Designing a nanobody against a Synechococcus DXP reductoisomerase domain protein

The target is a DXP reductoisomerase C-terminal domain-containing protein from an unclassified Synechococcus, or possibly one domain of it.

Target sequence: MGLAAAGRQGGTMPAVLNAANEQTVDLFLEEHIHFLDIPRLIERTCDQHRQDWRGAPDLELVLQVDGWARQRVGELQVGPSTDSSAHPL

Starting binder, a nanobody of 117 residues: QVQLQESGGGLVQAGGSLRLSCKASGITVSTYLMTWYRQAPGKERELVALILTAGATFTVDSVKGRFTISRDNVQNTVYLEMNNLKPEDTAVYYCNAWHSRTGADYWGQGTQVTVSS

Predicted complex (target, then binder):
Amino acid sequence: MGLAAAGRQGGTMPAVLNAANEQTVDLFLEEHIHFLDIPRLIERTCDQHRQDWRGAPDLELVLQVDGWARQRVGELQVGPSTDSSAHPL
Amino acid sequence: QVQLQESGGGLVQAGGSLRLSCKASGITVSTYLMTWYRQAPGKERELVALILTAGATFTVDSVKGRFTISRDNVQNTVYLEMNNLKPEDTAVYYCNAWHSRTGADYWGQGTQVTVSS
């Protein structure tokens, strides 16, 4: 699912997308990930949320999936090793 | 034929513990968003804890550190372990199962938890 389509899906997905975007940008600015990792990690996080997506969520569910998305981005960025020659920005 | 059966409620003194169970039949709990809600008399139903399909768990701030949600996929059962119970935890506790692909929304009948001072 593309990032624009994820944002338009509604329900819990916009919260996950926003939280993942904020977290990946923070990791990029802290030099923990590369620029091209940003869209990749956001897409993976949103894809993994699909199994728990809910329409018309109450506020508390939105807050919980927001927290999950931030944690999941962090977990995913330490996944399979990439070339360590990446440059700081 | 889908049934969610809550059990484990009862009367307990403040500071005590209870473990609620939600045994499911007709669905596989690991493929559903599983949530515990509670409703006290005269109040709206409120979310207490949830467990995602991949196993991540969350609890609301009012019970954080006291309540723990867990899932046993072999027994097809979701649990809510409640420690250091307070009178404000008195409510009927409900198990909910939500399936993201089908929109299926199942509820148990609830189990009463009463915490006396």
């Amino acid at each position: 699912m593309g990032l624009a389509a994820a944002g338009r899906q509604g329900g819990t997905m916009p919260a996950v997308l926003n939280a993942a975007n904020e977290q990946t940008v923070d990791l990029f600015l802290e030099e923990h990930i590369h620029f091209l990792d940003i869209p990749r990690l956001i897409e993976r996080t949103c894809d993994q949320h699909r199994q728990d997506w809910r329409g018309a969520p109450d506020l508390e569910l939105v807050l919980q999936v927001d927290g999950w998305a931030r944690q999941r981005v962090g977990e995913l960025q330490v996944g399979p090793s990439t070339d360590s020659s990446a440059h700081p920005l | 034929q889908v049934q969610l059966q809550e059990s484990g409620g009862g009367l307990v003194q403040a500071g005590g513990s209870l473990r609620l169970s939600c045994k499911a039949s007709g669905i596989t709990v690991s493929t559903y968003l599983m949530t515990w809600y509670r409703q006290a008399p005269g109040k709206e139903r409120e979310l207490v804890a949830l467990i995602l399909t991949a196993g991540a768990t969350f609890t609301v701030d009012s019970v954080k550190g006291r309540f723990t949600i867990s899932r046993d996929n072999v027994q097809n059962t979701v649990y809510l372990e409640m420690n250091n119970l307070k009178p404000e935890d008195t409510a009927v506790y409900y198990c909910n199962a939500w399936h993201s692909r089908t929109g299926a929304d199942y509820w148990g009948q609830g189990t009463q938890v009463t915490v006396s001072s």

Numbering runs sequentially along each chain, without an antibody scheme. The site on the target combines loop residues Gln51, Asp52, Trp53, Arg54, Gly55 and Asp58 with helical residues Arg50, Glu60, Leu61, Gln64, Gly67, Trp68 and Gln71.

No binding is measured here; structures and outcomes alike are computed predictions. Each mutant is made from the best binder so far, called the template, and compared with it.

Mutant 1. Q: Is p.Asp105Lys an improvement over the template? A: No, it is predicted to be a large step backward. In CDR3, the binder's third recognition loop, Asp105 forms a salt bridge with target Arg54. The mutant has no reliable pose, but lysine probably replaces that attraction with repulsion between positive charges.

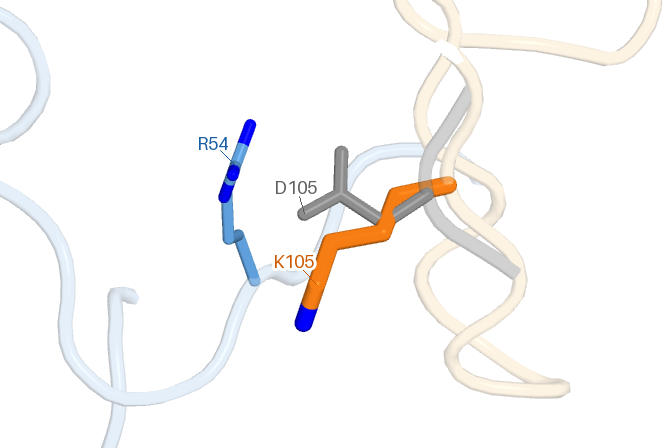
Binder p.Asp105Lys is overlaid on the template's pose with target Arg54, the old side chain in gray, the new in orange and the target in blue. Dashes in these pictures mark polar contacts in a single prediction; the discussion ignores those that don't recur across predictions.

Mutant 2. Q: Should we prioritize p.Arg101Trp when choosing binders to make? A: No, predicted binding falls sharply. Binder Arg101, in CDR3, has no persistent contact with the target, and the mutant cannot be placed with confidence. The contacts do not explain this loss.

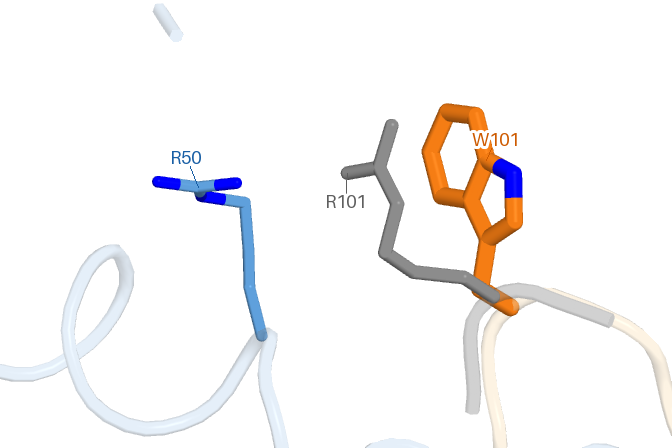
Binder p.Arg101Trp is overlaid on the template's pose with target Arg50.

Mutant 3. Q: Suppose we introduce p.Ser100Thr. What happens to binding? A: It is predicted to decrease greatly. Ser100 in CDR3 hydrogen-bonds to the backbone of target Arg50 and Gln51 and rests against target Gln51, Asp52 and Trp53. Threonine keeps the hydroxyl, but its branch near the backbone may fit poorly; there is no dependable pose to check.

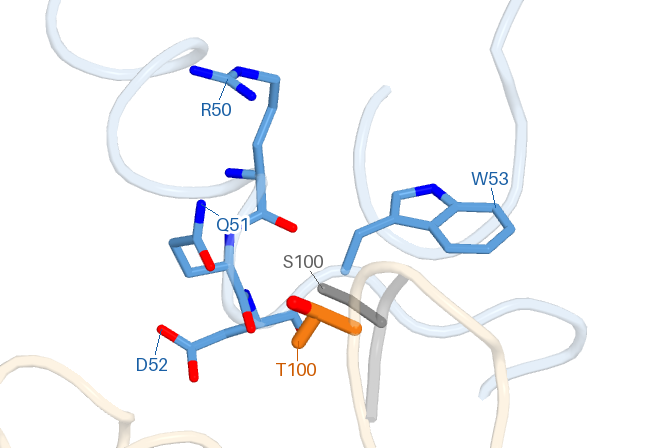
Binder p.Ser100Thr is overlaid on the template's pose with target Arg50 through Trp53.

Mutant 4. Q: Does p.Leu33Ile + p.Thr53Ile improve on the template? A: No, the prediction is far worse. Leu33 in CDR1 touches target Leu61. Thr53 in CDR2 lies against target Gln51 and Asp52, hydrogen-bonding to the latter through both backbone and side chain. Losing its hydroxyl could be costly, but the new pose is uncertain and neither change is isolated.

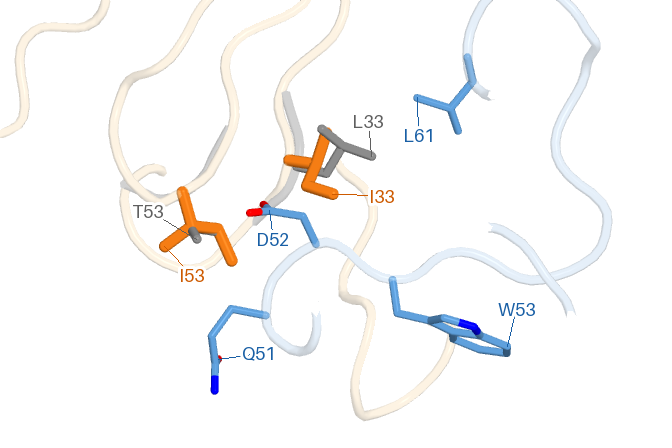
Binder p.Leu33Ile + p.Thr53Ile is overlaid on the template's pose with target Gln51, Asp52, Trp53 and Leu61.

Mutant 5. Q: Does p.Thr53Ser + p.His99Asp deserve priority? A: No, expected binding falls. Serine retains a hydroxyl that could reach target Asp52, while His99 in CDR3 has no stable contact to lose. With no trustworthy pose, this pair alone cannot tell us which change hurts.

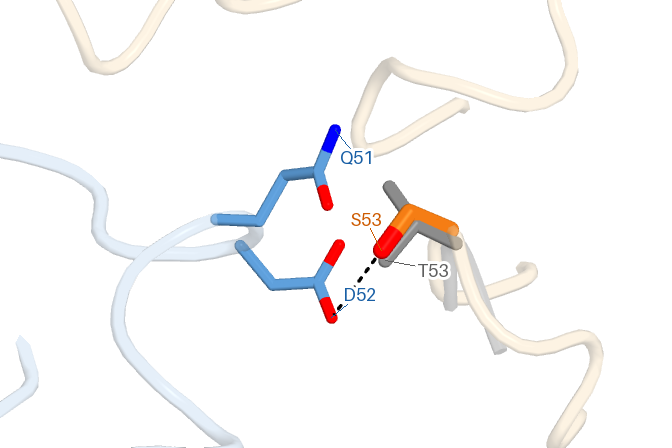
Binder p.Thr53Ser is shown with target Gln51 and Asp52.

Mutant 6. Q: What happens to binding with p.Ser100Gln? A: Modelled binding decreases steeply, and no clear pose emerges. Glutamine is polar too, but its longer, flexible side chain may give up serine's bonds to the target backbone without gaining anything in return.

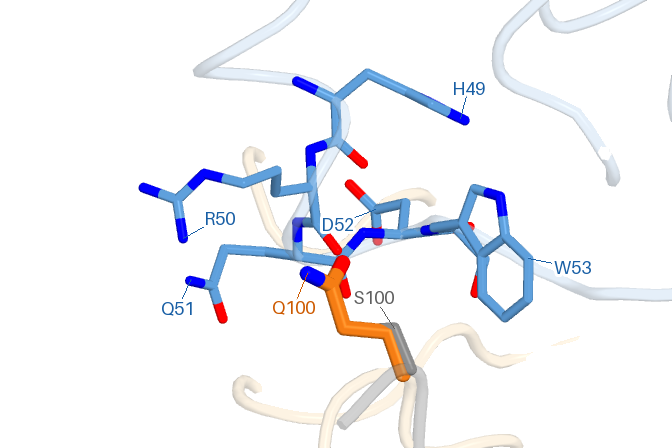
Binder p.Ser100Gln is overlaid on the template's pose with target His49 through Trp53.

Mutant 7. Q: Is p.Thr53Ser by itself an improvement? A: No, it is a predicted step backward, so this change could account for mutant 5. The pose is unresolved, but a hydroxyl alone seems insufficient. Threonine's methyl group may help it fit against target Gln51 and Asp52, or orient the hydroxyl for bonding.

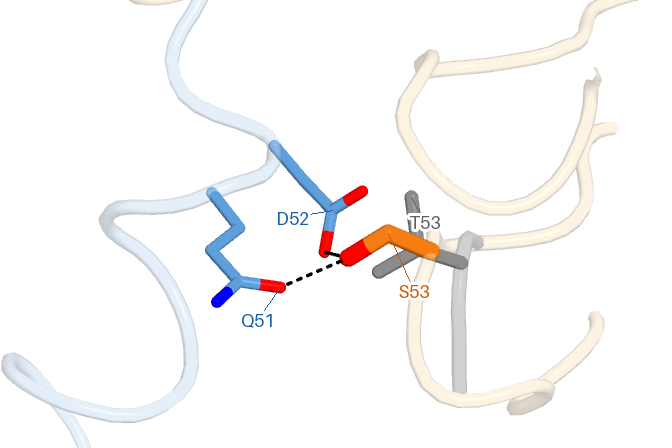
Binder p.Thr53Ser is shown with target Gln51 and Asp52.

Mutant 8. Q: Should we prioritize p.Leu52Val? A: No, computed binding falls a long way. Binder Leu52, in CDR2, nestles against target Asp52 and Trp68. Valine is also hydrophobic but may be too short to reach both, though its placement is uncertain.

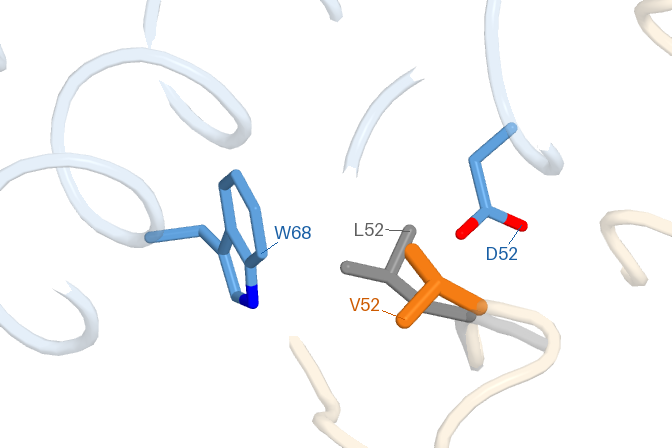
Binder p.Leu52Val is overlaid on the template's pose with target Asp52 and Trp68.

Mutant 9. Q: We introduce p.Thr53Ile + p.Ser100Tyr. What happens? A: Predicted binding decreases greatly, with no reliable pose. Both original binder residues hydrogen-bond to the target stretch from Arg50 to Asp52. Disturbing those bonds may explain the loss, but we cannot divide the blame from this mutant.

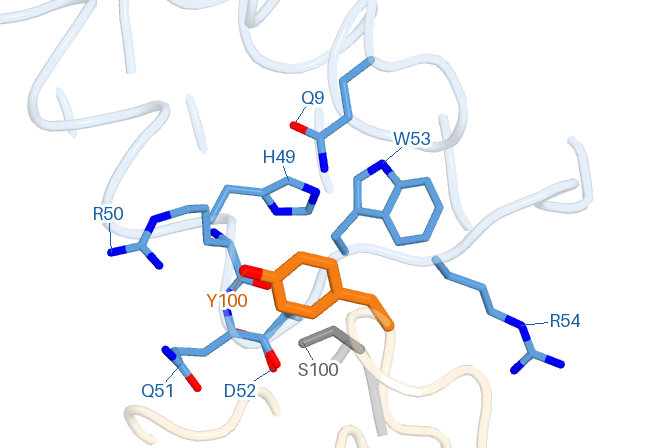
Binder p.Ser100Tyr is overlaid on the template's pose with target Gln9 and His49 through Arg54.

Mutant 10. Q: Is p.Trp98Asp an improvement over the template? A: No, it is predicted to be far worse. Trp98 in CDR3 lies against target Arg54 and hydrogen-bonds to the backbone of target Trp53. Aspartate could pair with the arginine, yet no convincing pose appears, suggesting that charge cannot replace the broad ring.

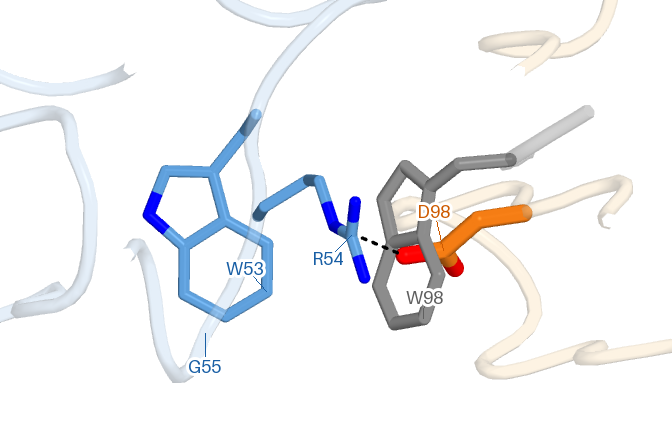
Binder p.Trp98Asp is shown with target Trp53, Arg54 and Gly55.

Mutant 11. Q: Should we give priority to p.Leu50Phe + p.Phe58His? A: There is no particular reason to; predicted binding is about unchanged. In the template's CDR2, Leu50 touches target Gln64, and Phe58 touches target Gln64 and Trp68. The mutant sits differently, with binder Phe50 against target Pro39 and binder His58 making no lasting contact, so it says little about the original site. The starting design remains the template.

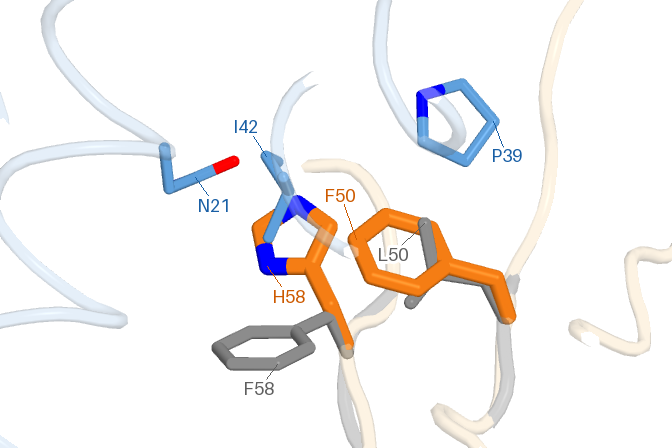
Binder p.Leu50Phe + p.Phe58His is shown with target Asn21, Pro39 and Ile42, the old binder overlaid on the new pose.

Mutant 12. Q: What happens if we introduce p.Phe58His + p.Ser100Tyr? A: Predicted binding increases greatly, and this becomes the template. Binder Tyr100 gives up serine's bonds to the target backbone and its contact with target Asp52, but lies against target Arg50, Gln51 and Trp53. Binder His58 touches target Trp68, and binder Trp98 gains packing with target Trp53. A larger aromatic surface may repay the lost bonds, although the gain so far belongs to the pair.

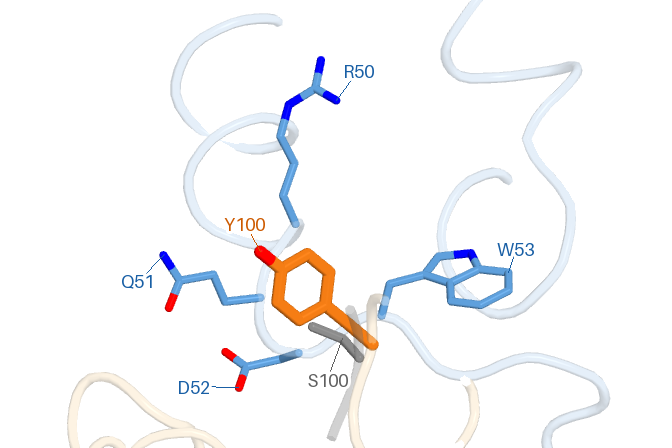
Binder p.Ser100Tyr is shown with target Arg50 through Trp53.

Mutant 13. Q: Is the reversal p.Tyr100Ser an improvement? A: No, it is a step backward in predicted binding, even though serine recovers its bonds to the backbone of target Arg50 and Gln51. Because binder His58 stays, this isolates a contribution from tyrosine, probably through ring packing. It also points toward p.Thr53Ile as the trouble in mutant 9.

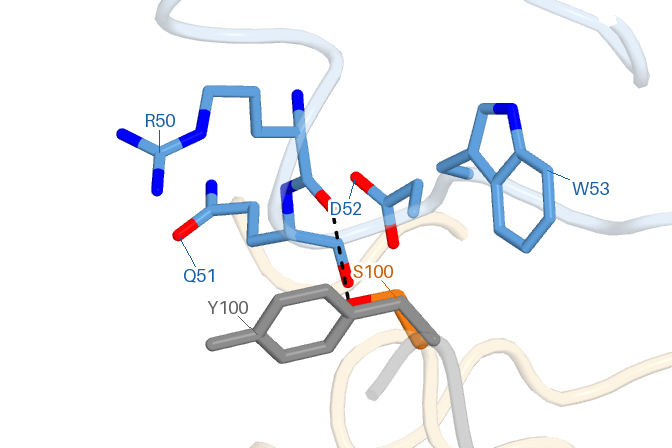
Binder p.Tyr100Ser is shown with target Arg50 through Trp53.

Mutant 14. Q: Should we prioritize p.Trp98Tyr? A: Yes, expected binding rises, and the change joins the template. Tyrosine preserves the packing against target Trp53 and Arg54, while the hydrogen bond moves from the backbone of target Trp53 to that of Gly55. A ring tipped with a hydroxyl apparently suits this loop better.

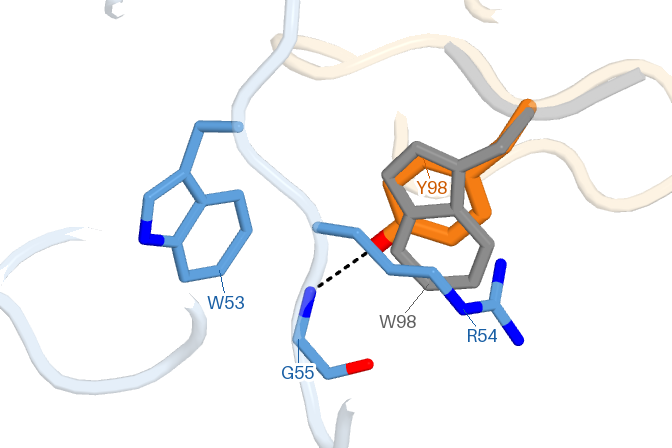
Binder p.Trp98Tyr is shown with target Trp53, Arg54 and Gly55.

Mutant 15. Q: Suppose we introduce p.Thr53Asn. What happens to binding? A: It is predicted to decrease sharply. Like threonine, asparagine touches target Gln51 and Asp52 and makes backbone and side-chain hydrogen bonds to the latter. The contacts therefore leave this loss unexplained.

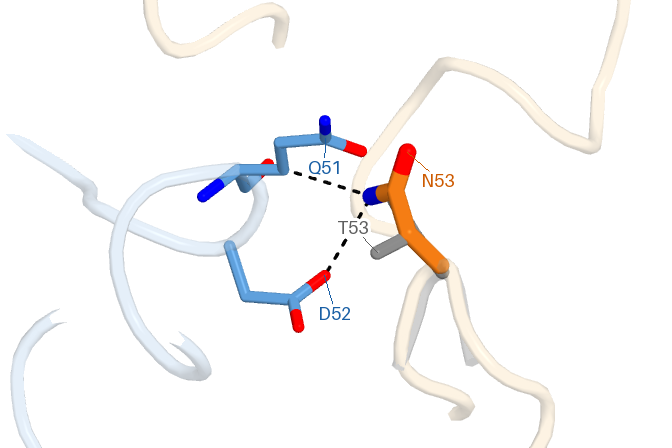
Binder p.Thr53Asn is shown with target Gln51 and Asp52.

Mutant 16. Q: Does p.Leu52Lys improve on the template? A: No, modelled binding is far weaker. Lysine still touches target Asp52, without forming a salt bridge, and loses target Trp68. Packing also disappears between binder Thr53 and target Asp52, and between binder His58 and target Trp68. Leucine's hydrophobic bulk seems to help seat its CDR2 neighbours.

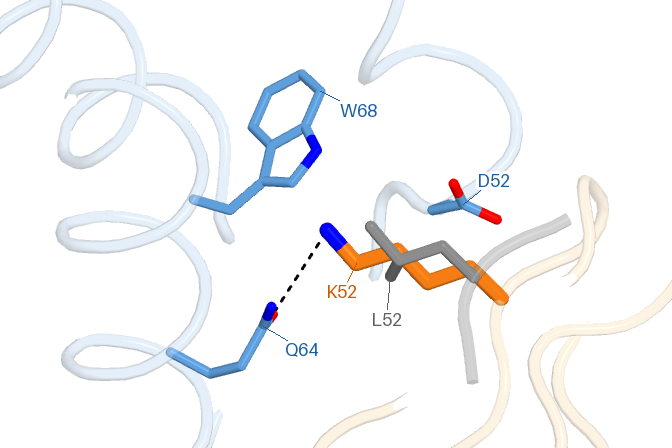
Binder p.Leu52Lys is shown with target Asp52, Gln64 and Trp68.

Mutant 17. Q: Does p.His58Arg deserve priority? A: Yes, predicted binding rises, and the change is carried forward. In the template, histidine rests against target Gln64 and Trp68. Arginine keeps both contacts, adds target Gly67, and hydrogen-bonds to target Gln71 and to the backbone and side chain of target Gln64. Its length probably lets it lie along the helix while its tip donates bonds to these acceptors.

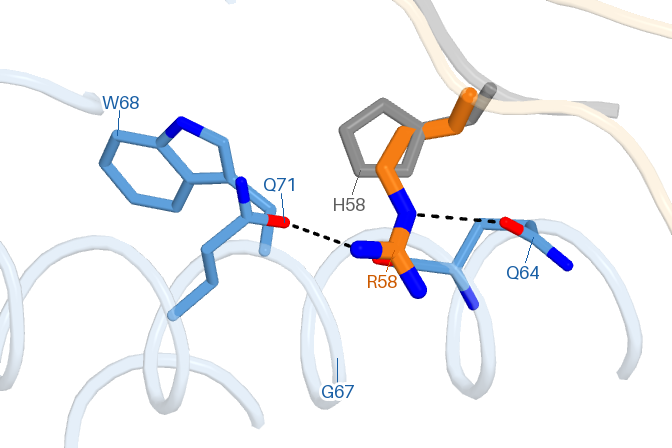
Binder p.His58Arg is shown with target Gln64, Gly67, Trp68 and Gln71.

Mutant 18. Q: What happens to binding with p.Tyr98Asp? A: Computed binding decreases. Aspartate stays against target Arg54 and forms a salt bridge with it, and binder Leu33 regains contact with target Leu61. But the ring and its hydroxyl's bond to the backbone of target Gly55 are gone. As in mutant 10, an aromatic residue seems worth more here than a complementary charge.

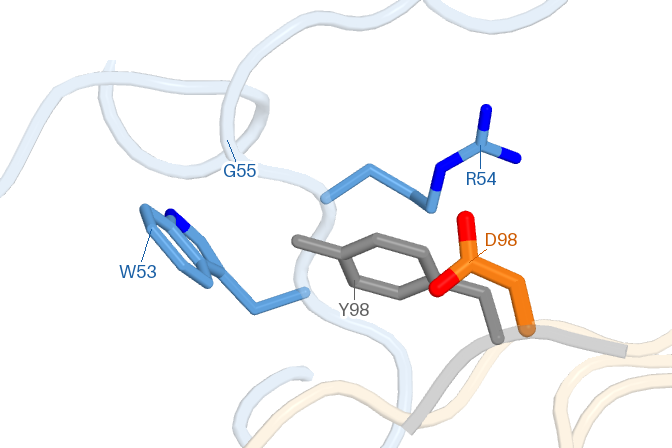
Binder p.Tyr98Asp is shown with target Trp53, Arg54 and Gly55.

Mutant 19. Q: Is p.Thr53Arg + p.Asn96Tyr an improvement? A: No, it is predicted to be a large step backward. Binder Thr53 hydrogen-bonds to target Asp52, and Asn96 in CDR3 to target Arg54. Bulkier replacements may crowd the target loop, but the pose is uncertain and their effects cannot be separated.

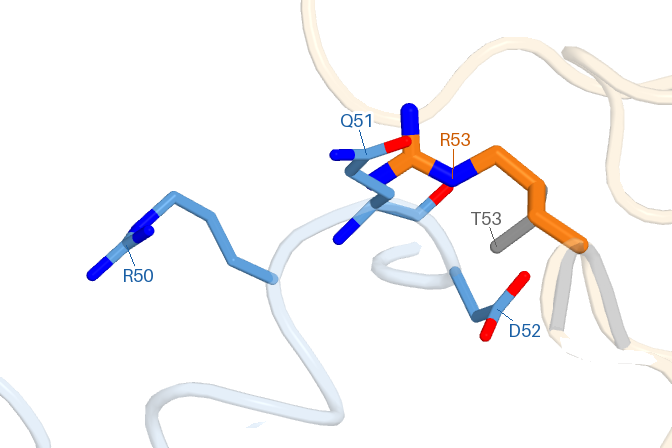
Binder p.Thr53Arg is overlaid on the template's pose with target Arg50, Gln51 and Asp52.

The best design overall is mutant 17, which differs from the start by p.Phe58Arg + p.Trp98Tyr + p.Ser100Tyr. It is predicted to bind far better than the starting nanobody, and its interface is modelled with confidence.

Final sequence: QVQLQESGGGLVQAGGSLRLSCKASGITVSTYLMTWYRQAPGKERELVALILTAGATRTVDSVKGRFTISRDNVQNTVYLEMNNLKPEDTAVYYCNAYHYRTGADYWGQGTQVTVSS

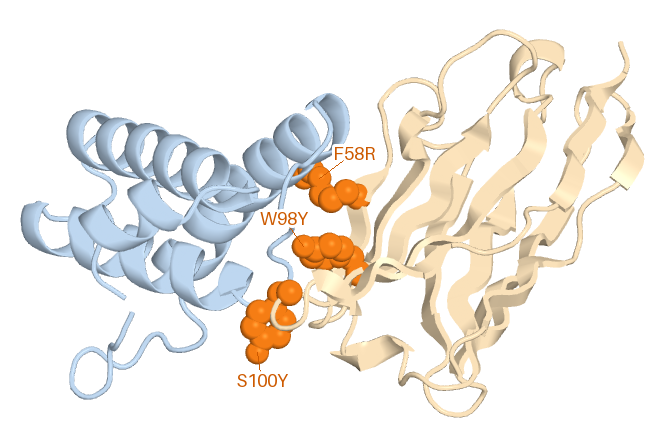
The final complex is shown with the target in pale blue, the binder in pale orange and the changed side chains as orange spheres.

So what does this target want from a binder? Along the target stretch from Arg50 to Gly55, the predictions favor aromatic residues in CDR3: tyrosine at binder position 100 for packing, and tyrosine at 98 to cover target Arg54 and bond to the Gly55 backbone. They favor keeping the polar partners nearby, binder Thr53 for target Asp52 and binder Asp105 for target Arg54. Toward the helix bearing target Trp68, they favor hydrophobic leucine at binder position 52 and a long hydrogen-bond donor, arginine, at 58.

Binder Asn96 and Leu50 also contact the target but are never changed alone. The binder's framework residues Tyr37, Leu47 and Val60, which meet the patch of target Asp58, Glu60 and Leu61, remain untested.

On the binder, the predictions argue against reversing the charge at 105, putting valine or lysine at 52, aspartate at 98, threonine or glutamine at 100, or tryptophan at 101. They also disfavor replacing Thr53, even with a residue as similar as serine.